# A nanobody on the Tyr46–Glu52 loop of a plasmid stabilization system protein

## The starting design and how it sits

The target is a plasmid stabilization system protein from Magnetococcus, possibly only one domain of it. The binder is a nanobody (VHH) of 120 residues. Structures and outcomes alike were computed, not measured: each variant was judged on a predicted model of the complex and on how good its interface looked there. Whether any of these designs really binds is unknown. Residues are numbered sequentially along each chain, not by an antibody scheme.

Target sequence: MKPAVFTPQGRRDLQGAAKDLGNENPMAARALREAIKKATRLLGEYPFAGQERTDITSRDVRFLVVHGFEYVIVYDPYPSPAEIQRVLHTKRDLNAILDEDH

Starting design: QVQLQESGGGLVQPGGSLRLSCAASGSSFSKSTMGWYRQAPGKQREQVATISSRGRTIYADSVKGRFTISRDNAKNTVYLQMNSLKPEDTAVYYCNAVLSRGGEYDILSWGQGTQVTVSS

The modelled binder sat on a target loop running from Tyr46 to Glu52, with strand residues such as Val65 on one side and the Pro77–Tyr78 loop on another. Phe48 was the hub. Binder residues Thr33 (CDR1) and Thr50, Ser52 and Ile58 (CDR2) all packed on it, and Ile58 also reached Pro47, Pro77 and Tyr78.

Two CDR2 arginines supplied charge: Arg54 paired with target Glu52, and Arg56 with target Asp60, while also hydrogen-bonding to and packing on Tyr78. In CDR3, Tyr105 covered Leu42 and Ala49, and Val98 and Ile107 lay against Tyr46. The Ser100 side chain hydrogen-bonded to the backbone of Ala49, and the backbone of Gly103 bonded to Gln51 and to the backbone of Val65. From the framework, Arg45 formed a salt bridge with target Glu45, Tyr37 hydrogen-bonded to that residue's backbone, and Trp110 packed on Tyr46.

## CDR2 beside Phe48, and the CDR3 patch

The first variant was Ile51Pro/Tyr105Arg. The modelled interaction became much weaker, and the starting design remained the template. Ile51 had only grazed Phe48, but Tyr105 had packed on Leu42 and Ala49. The variant gave no trustworthy pose, so its new contacts are unknown. A likely factor is that arginine put a charge where an aromatic ring had covered nonpolar side chains.

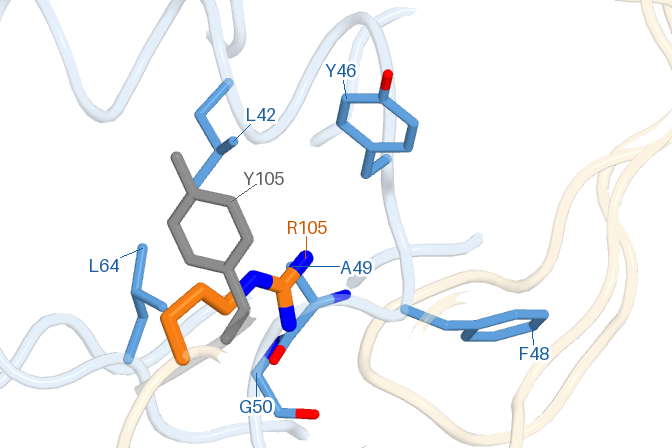
Close-up of Tyr105Arg laid onto the earlier design's pose, with the old side chain gray, the new one orange, and target residues Leu42, Tyr46, Phe48, Ala49, Gly50 and Leu64 blue. Dashes in these pictures mark polar contacts in a single prediction; the text counts only contacts that most of the models share.

Next came Ser52Ile/Ile58Leu, both in CDR2. This pair was expected to hurt badly, and the template did not change. Ser52 had packed on Phe48, and Ile58 had filled the space between Pro47, Phe48, Pro77 and Tyr78. No reliable model showed where the new side chains went. Both replacements are nonpolar, so lost greasiness cannot be the reason; the changed size and shape may be.

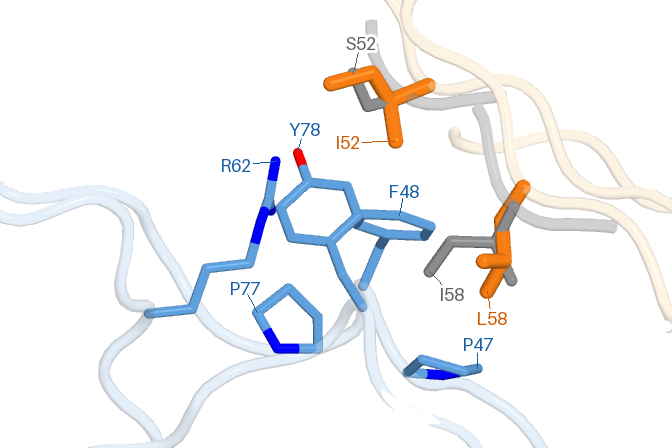
Close-up of Ser52Ile and Ile58Leu, with target residues Pro47, Phe48, Arg62, Pro77 and Tyr78.

Ser52Asn/Thr57Tyr/Ser100Ala/Gly102Leu changed CDR2 and CDR3 together. The predicted interaction was again far weaker, so the template was kept. Thr57 and Gly102 had made only marginal contact, whereas Ser52 had packed on Phe48 and Ser100 had bonded to the backbone of Ala49. Alanine has no hydroxyl and cannot make that bond, which may have contributed, but with an uncertain pose the four replacements cannot be separated.

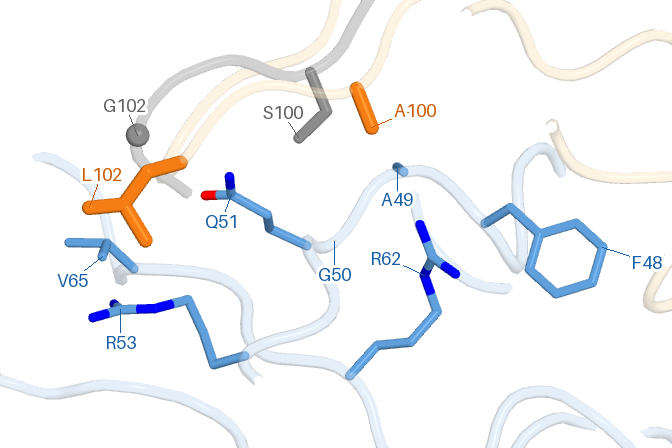
Close-up of Ser100Ala and Gly102Leu, with target residues Phe48, Ala49, Gly50, Gln51, Arg53, Arg62 and Val65.

## Position 50 and the tip of CDR3

Lys31Ser/Thr50Leu paired a CDR1 replacement with one in CDR2. Here the modelled interaction got stronger, and the variant became the new template. Residue 31 had no steady target contact before or after. Thr50 had packed on Phe48; Leu50 packed on both Phe48 and Pro47, as a larger nonpolar side chain plausibly would. Binder Gln47 also gained a hydrogen bond to the backbone of target Glu45.

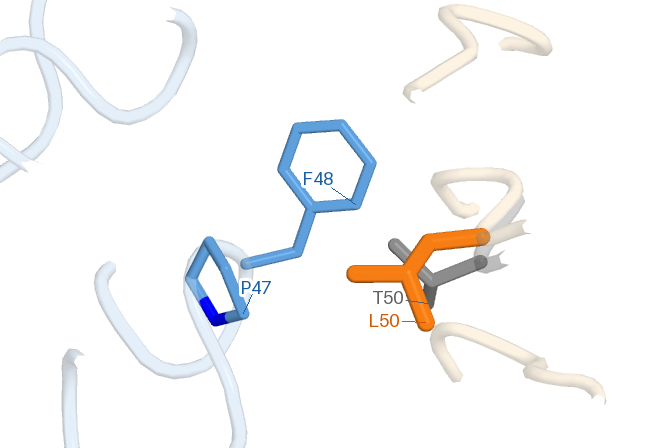
Close-up of Thr50Leu, with target residues Pro47 and Phe48.

Gly102Leu/Gly103Tyr put two side chains at the CDR3 tip. The predicted interaction weakened, though not drastically, and the template held. Leu102 packed on Val65 and took up a backbone hydrogen bond to Gln51, and Ser100 gained bonds to the backbones of Phe48 and Gly50. Tyr103, however, kept only packing on Val65, without either of Gly103's backbone bonds. The loss of the backbone pairing with Val65 may have outweighed the gains.

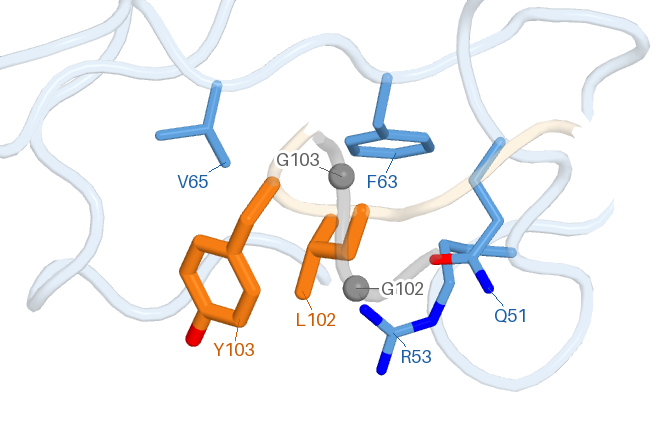
Close-up of Gly102Leu and Gly103Tyr, with target residues Gln51, Arg53, Phe63 and Val65.

## Tyr46, the arginines and Gly103

Thr57Gly/Ile107Val made two side chains smaller. It was expected to hurt severely, and the template stayed in place. Thr57 had lightly touched Phe48 and Tyr78, while Ile107 had packed on Tyr46. Valine is slightly smaller than isoleucine and may have covered Tyr46 less well, but the model was too uncertain to show it, and the glycine may matter just as much.

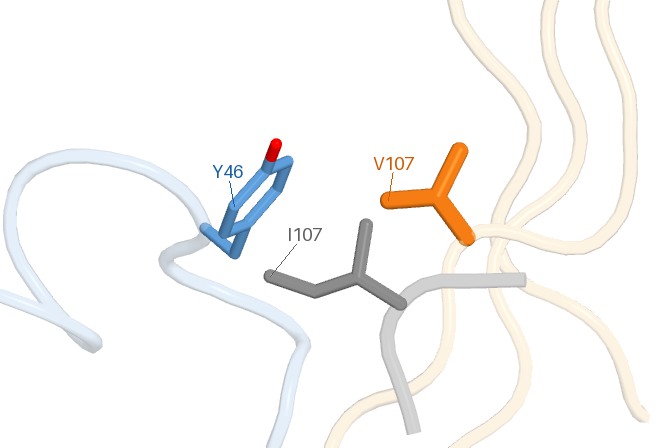
Close-up of Ile107Val, with target residue Tyr46.

Thr33Leu/Arg54Thr/Arg56His/Ser100Thr touched all three CDRs. The modelled interaction collapsed to a much weaker one, leaving the template unaltered. Arg54 had paired with target Glu52 and Arg56 with target Asp60, while Thr33 had packed on Phe48 and Ser100 had bonded to the backbone of Ala49. Threonine carries no charge, so it could not replace the salt bridge to Glu52. That is a probable part of the loss, although no dependable pose was available.

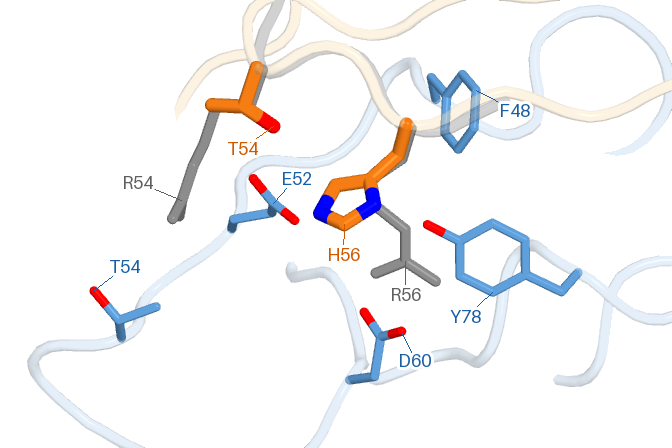
Close-up of Arg54Thr and Arg56His laid onto the earlier design's pose, with target residues Phe48, Glu52, Thr54, Asp60 and Tyr78.

Thr33Ile/Arg54Asn/Ser100Gln/Ile107Met revisited several of these positions. A strongly weakened interaction was predicted, and the template carried on. The old contacts at stake were Phe48 for Thr33, Glu52 for Arg54, the Ala49 backbone for Ser100 and Tyr46 for Ile107. Asparagine, like threonine, is neutral and cannot form a salt bridge with Glu52. The new contacts could not be read with confidence, so the other three replacements may share the blame.

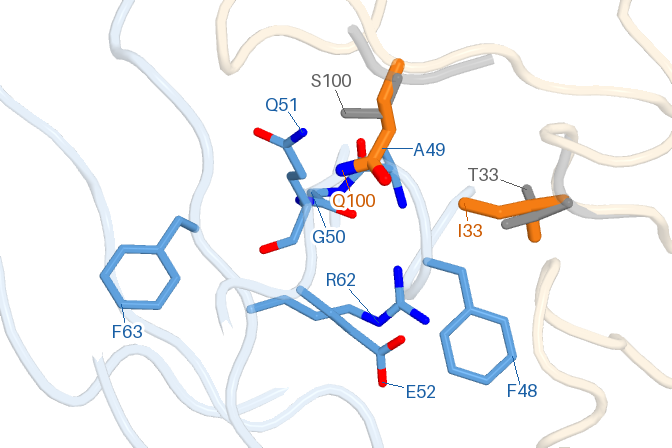
Close-up of Thr33Ile and Ser100Gln laid onto the earlier design's pose, with target residues Phe48, Ala49, Gly50, Gln51, Glu52, Arg62 and Phe63.

Arg56Gln/Gly103Phe was the next pair. The modelled interaction grew much weaker, so the template was retained, but this time the new contacts were visible. Gln56 hydrogen-bonded to Glu52, Arg62 and Tyr78, yet being neutral it lost the salt bridge with Asp60. Phe103 packed on Arg53, Phe63, Val65 and Val72 and kept the backbone bond to Val65, but not the one to Gln51. Gln47 also lost its bond to Glu45. The missing charge pair is a reasonable partial explanation; a longer list of contacts did not rescue the variant.

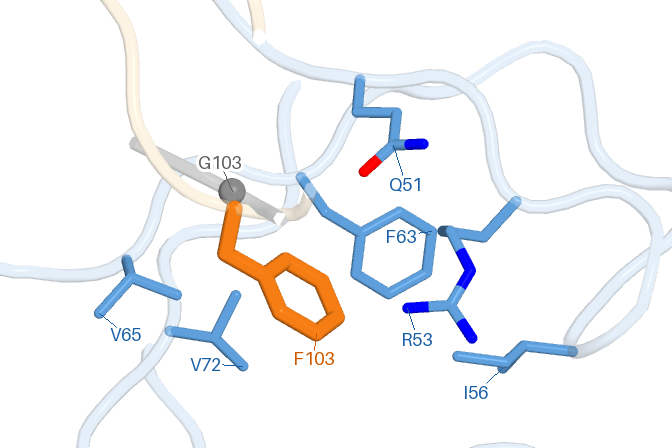
Close-up of Gly103Phe, with target residues Gln51, Arg53, Ile56, Phe63, Val65 and Val72.

## Ile58, and the patch from Leu42 to Ala49

Ile58Val/Tyr105Trp trimmed one nonpolar side chain and enlarged an aromatic one. This was expected to hurt a great deal, and the template was not replaced. Ile58 had packed on Pro47, Phe48, Pro77 and Tyr78, and Tyr105 on Leu42 and Ala49. Tryptophan may simply be too bulky for that patch, but without a firm pose the valine could equally be responsible.

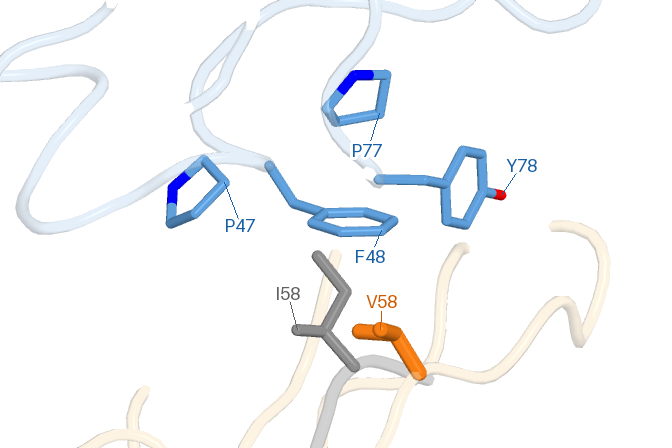
Close-up of Ile58Val, with target residues Pro47, Phe48, Pro77 and Tyr78.

Val98Tyr/Tyr105Phe rearranged the aromatic side chains of CDR3. The modelled interaction became stronger, and this variant took over as the template. Val98 had packed on Tyr46 and Ala49; Tyr98 kept both, added Phe48, and hydrogen-bonded through its side chain to the backbone of Phe48. Phe105 stayed on Leu42 and Ala49 and also reached Tyr46. Ser100 gained packing on Gln51, while Gln47 lost its bond to Glu45. Tyrosine's ring and hydroxyl offer a plausible reason for the gain, though Phe105 may have contributed too.

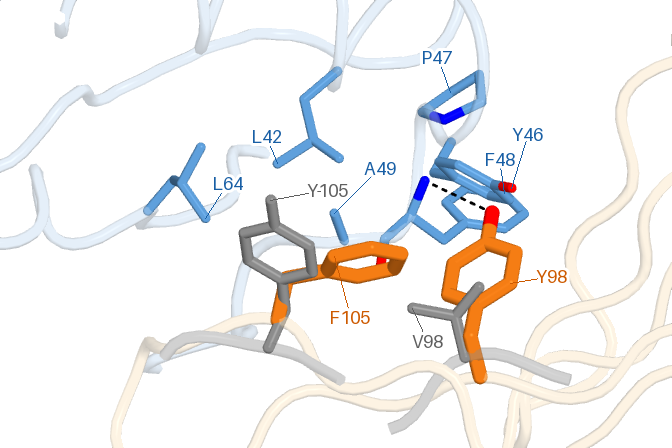
Close-up of Val98Tyr and Tyr105Phe, with target residues Leu42, Tyr46, Pro47, Phe48, Ala49 and Leu64.

Thr33Val/Arg56Tyr followed. The interaction was predicted to be far weaker, and the template persisted. Val33 packed on Phe48 just as Thr33 had. Tyr56, by contrast, only brushed Phe48, Glu52 and Tyr78, in place of the salt bridge with Asp60 and the contacts with Tyr78. An uncharged ring cannot pair with Asp60, which makes position 56 the likelier source of the loss.

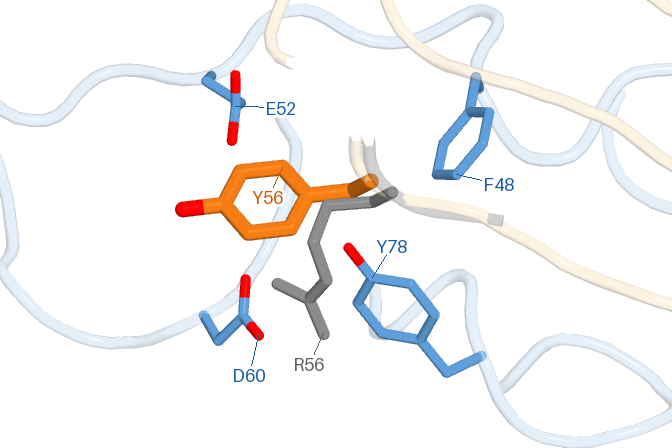
Close-up of Arg56Tyr, with target residues Phe48, Glu52, Asp60 and Tyr78.

Ser100Tyr/Phe105Ile shifted bulk from one CDR3 position to another. The modelled interaction came out weaker, by a moderate margin, and the template survived. Tyr100 packed on Leu42, Ala49 and Leu64 but lost Ser100's bond to the Ala49 backbone; Ile105 kept Leu42 and Tyr46 but not Ala49. Arg56 gained packing on Phe48 and a salt bridge with Glu52. Against that, Arg45 lost its salt bridge with target Glu45, and Tyr37 lost its bond there and its packing on Met1. These polar losses may explain the drop.

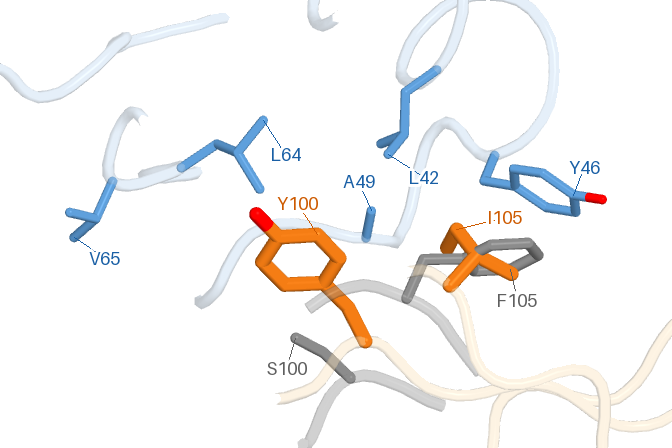
Close-up of Ser100Tyr and Phe105Ile, with the old binder laid onto the new pose and target residues Leu42, Tyr46, Ala49, Leu64 and Val65.

## CDR1 and CDR2 around Phe48, and CDR3 at Tyr98

Thr33Val/Leu50Thr/Ser53Thr/Gly55Ser changed four positions in CDR1 and CDR2. It was expected to help, and became the template. Val33 packed on Phe48 as before. Thr50, the starting residue restored, kept Phe48 but gave up Pro47. Residues 53 and 55 had no steady contact either way. Elsewhere, Asp61 gained a hydrogen bond to Ser80, and Tyr37 exchanged packing on Met1 for packing on Glu45. These contacts do not clearly explain the improvement.

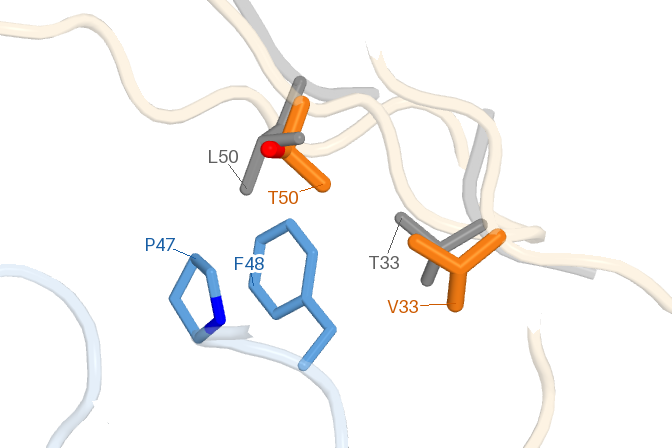
Close-up of Thr33Val and Leu50Thr, with target residues Pro47 and Phe48.

Ile51Leu/Asn96Asp/Tyr98Phe/Phe105Leu was tried on that template. The modelled interaction fell sharply, and the template was left standing. Ile51 and Asn96 had made only glancing contacts, with Phe48 and Tyr46. Tyr98 had both packed and hydrogen-bonded at Phe48, and Phe105 had packed on Leu42, Tyr46 and Ala49. Phenylalanine lacks the hydroxyl needed for Tyr98's bond, a possible contributor, but the pose was unreliable.

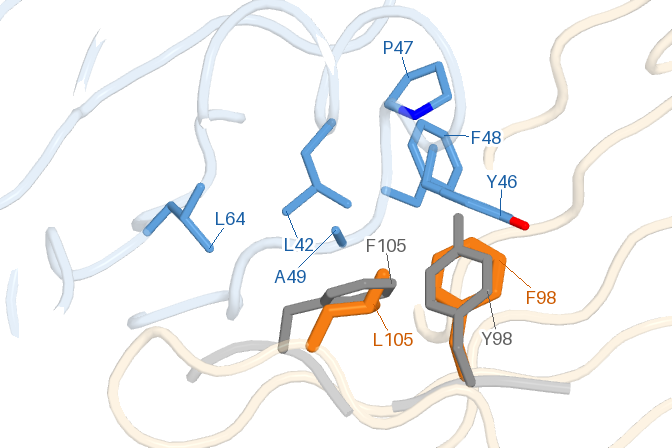
Close-up of Tyr98Phe and Phe105Leu, with target residues Leu42, Tyr46, Pro47, Phe48, Ala49 and Leu64.

Thr57Arg/Asn96Val/Tyr98Glu/Gly103Leu also went onto that template. It was predicted to hurt heavily, and the template was unchanged. Thr57 and Asn96 had been peripheral, whereas Tyr98 had packed on Tyr46, Phe48 and Ala49, and Gly103 had made its two backbone bonds. Glutamate brings a negative charge to a place where an aromatic ring had packed, which probably suits it poorly; no clear pose confirmed this.

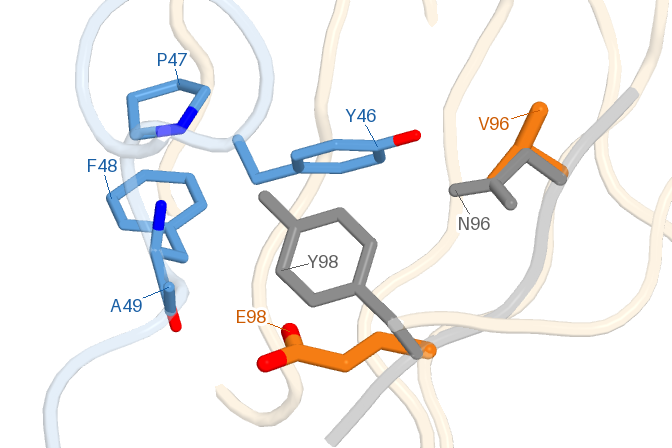
Close-up of Asn96Val and Tyr98Glu laid onto the earlier design's pose, with target residues Tyr46, Pro47, Phe48 and Ala49.

The best design overall was therefore the Thr33Val/Leu50Thr/Ser53Thr/Gly55Ser variant, with a predicted interaction far stronger than that of the starting design. It differed from the start by Lys31Ser, Thr33Val, Ser53Thr, Gly55Ser, Val98Tyr and Tyr105Phe.

Final design: QVQLQESGGGLVQPGGSLRLSCAASGSSFSSSVMGWYRQAPGKQREQVATISTRSRTIYADSVKGRFTISRDNAKNTVYLQMNSLKPEDTAVYYCNAYLSRGGEFDILSWGQGTQVTVSS

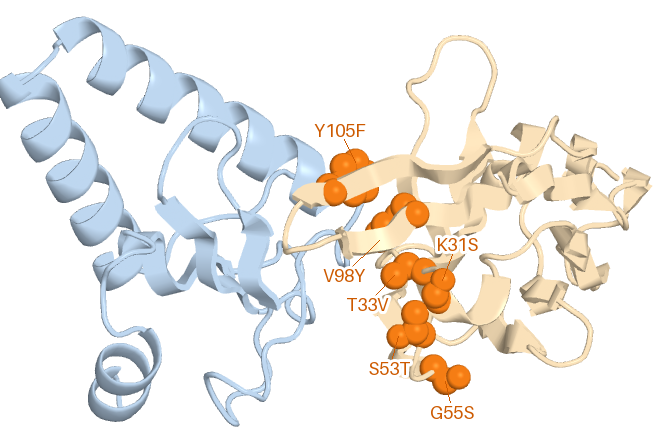
The whole final complex, with the target pale blue, the binder pale orange, and the side chains that differ from the start shown as orange spheres.

## What this target wants from a binder

No replacement was tested alone, so these lessons are what the predictions favor, not settled rules.

The center is target Phe48, with Tyr46 and Ala49 beside it. The predictions favor tyrosine at binder position 98, where it can both pack and hydrogen-bond, and phenylalanine at 105, against Leu42, Tyr46 and Ala49. Arginine, tryptophan, isoleucine and leucine at 105 all appeared in weaker variants. Small side chains suited position 33: threonine and valine both packed on Phe48, while leucine and isoleucine came with large losses. Position 50 accepted threonine or leucine. Keeping isoleucine at 58 and 107 looks prudent, since even similar nonpolar replacements accompanied heavy losses.

Around that center, the target offers acidic partners. Arginine is favored at 54 for Glu52 and at 56 for Asp60; every variant with a neutral residue, or histidine at 56, fared much worse. Arg45 serves target Glu45 in the same way.

At the CDR3 tip, glycine at 103 and serine at 100 are the safest choices. Larger residues at 103 gained packing in the readable models but lost backbone bonding, and every replacement of Ser100 came in a weaker variant. What to avoid, then, is charge in the aromatic patch, neutral side chains facing the acids, and bulk at the tip that costs hydrogen bonds.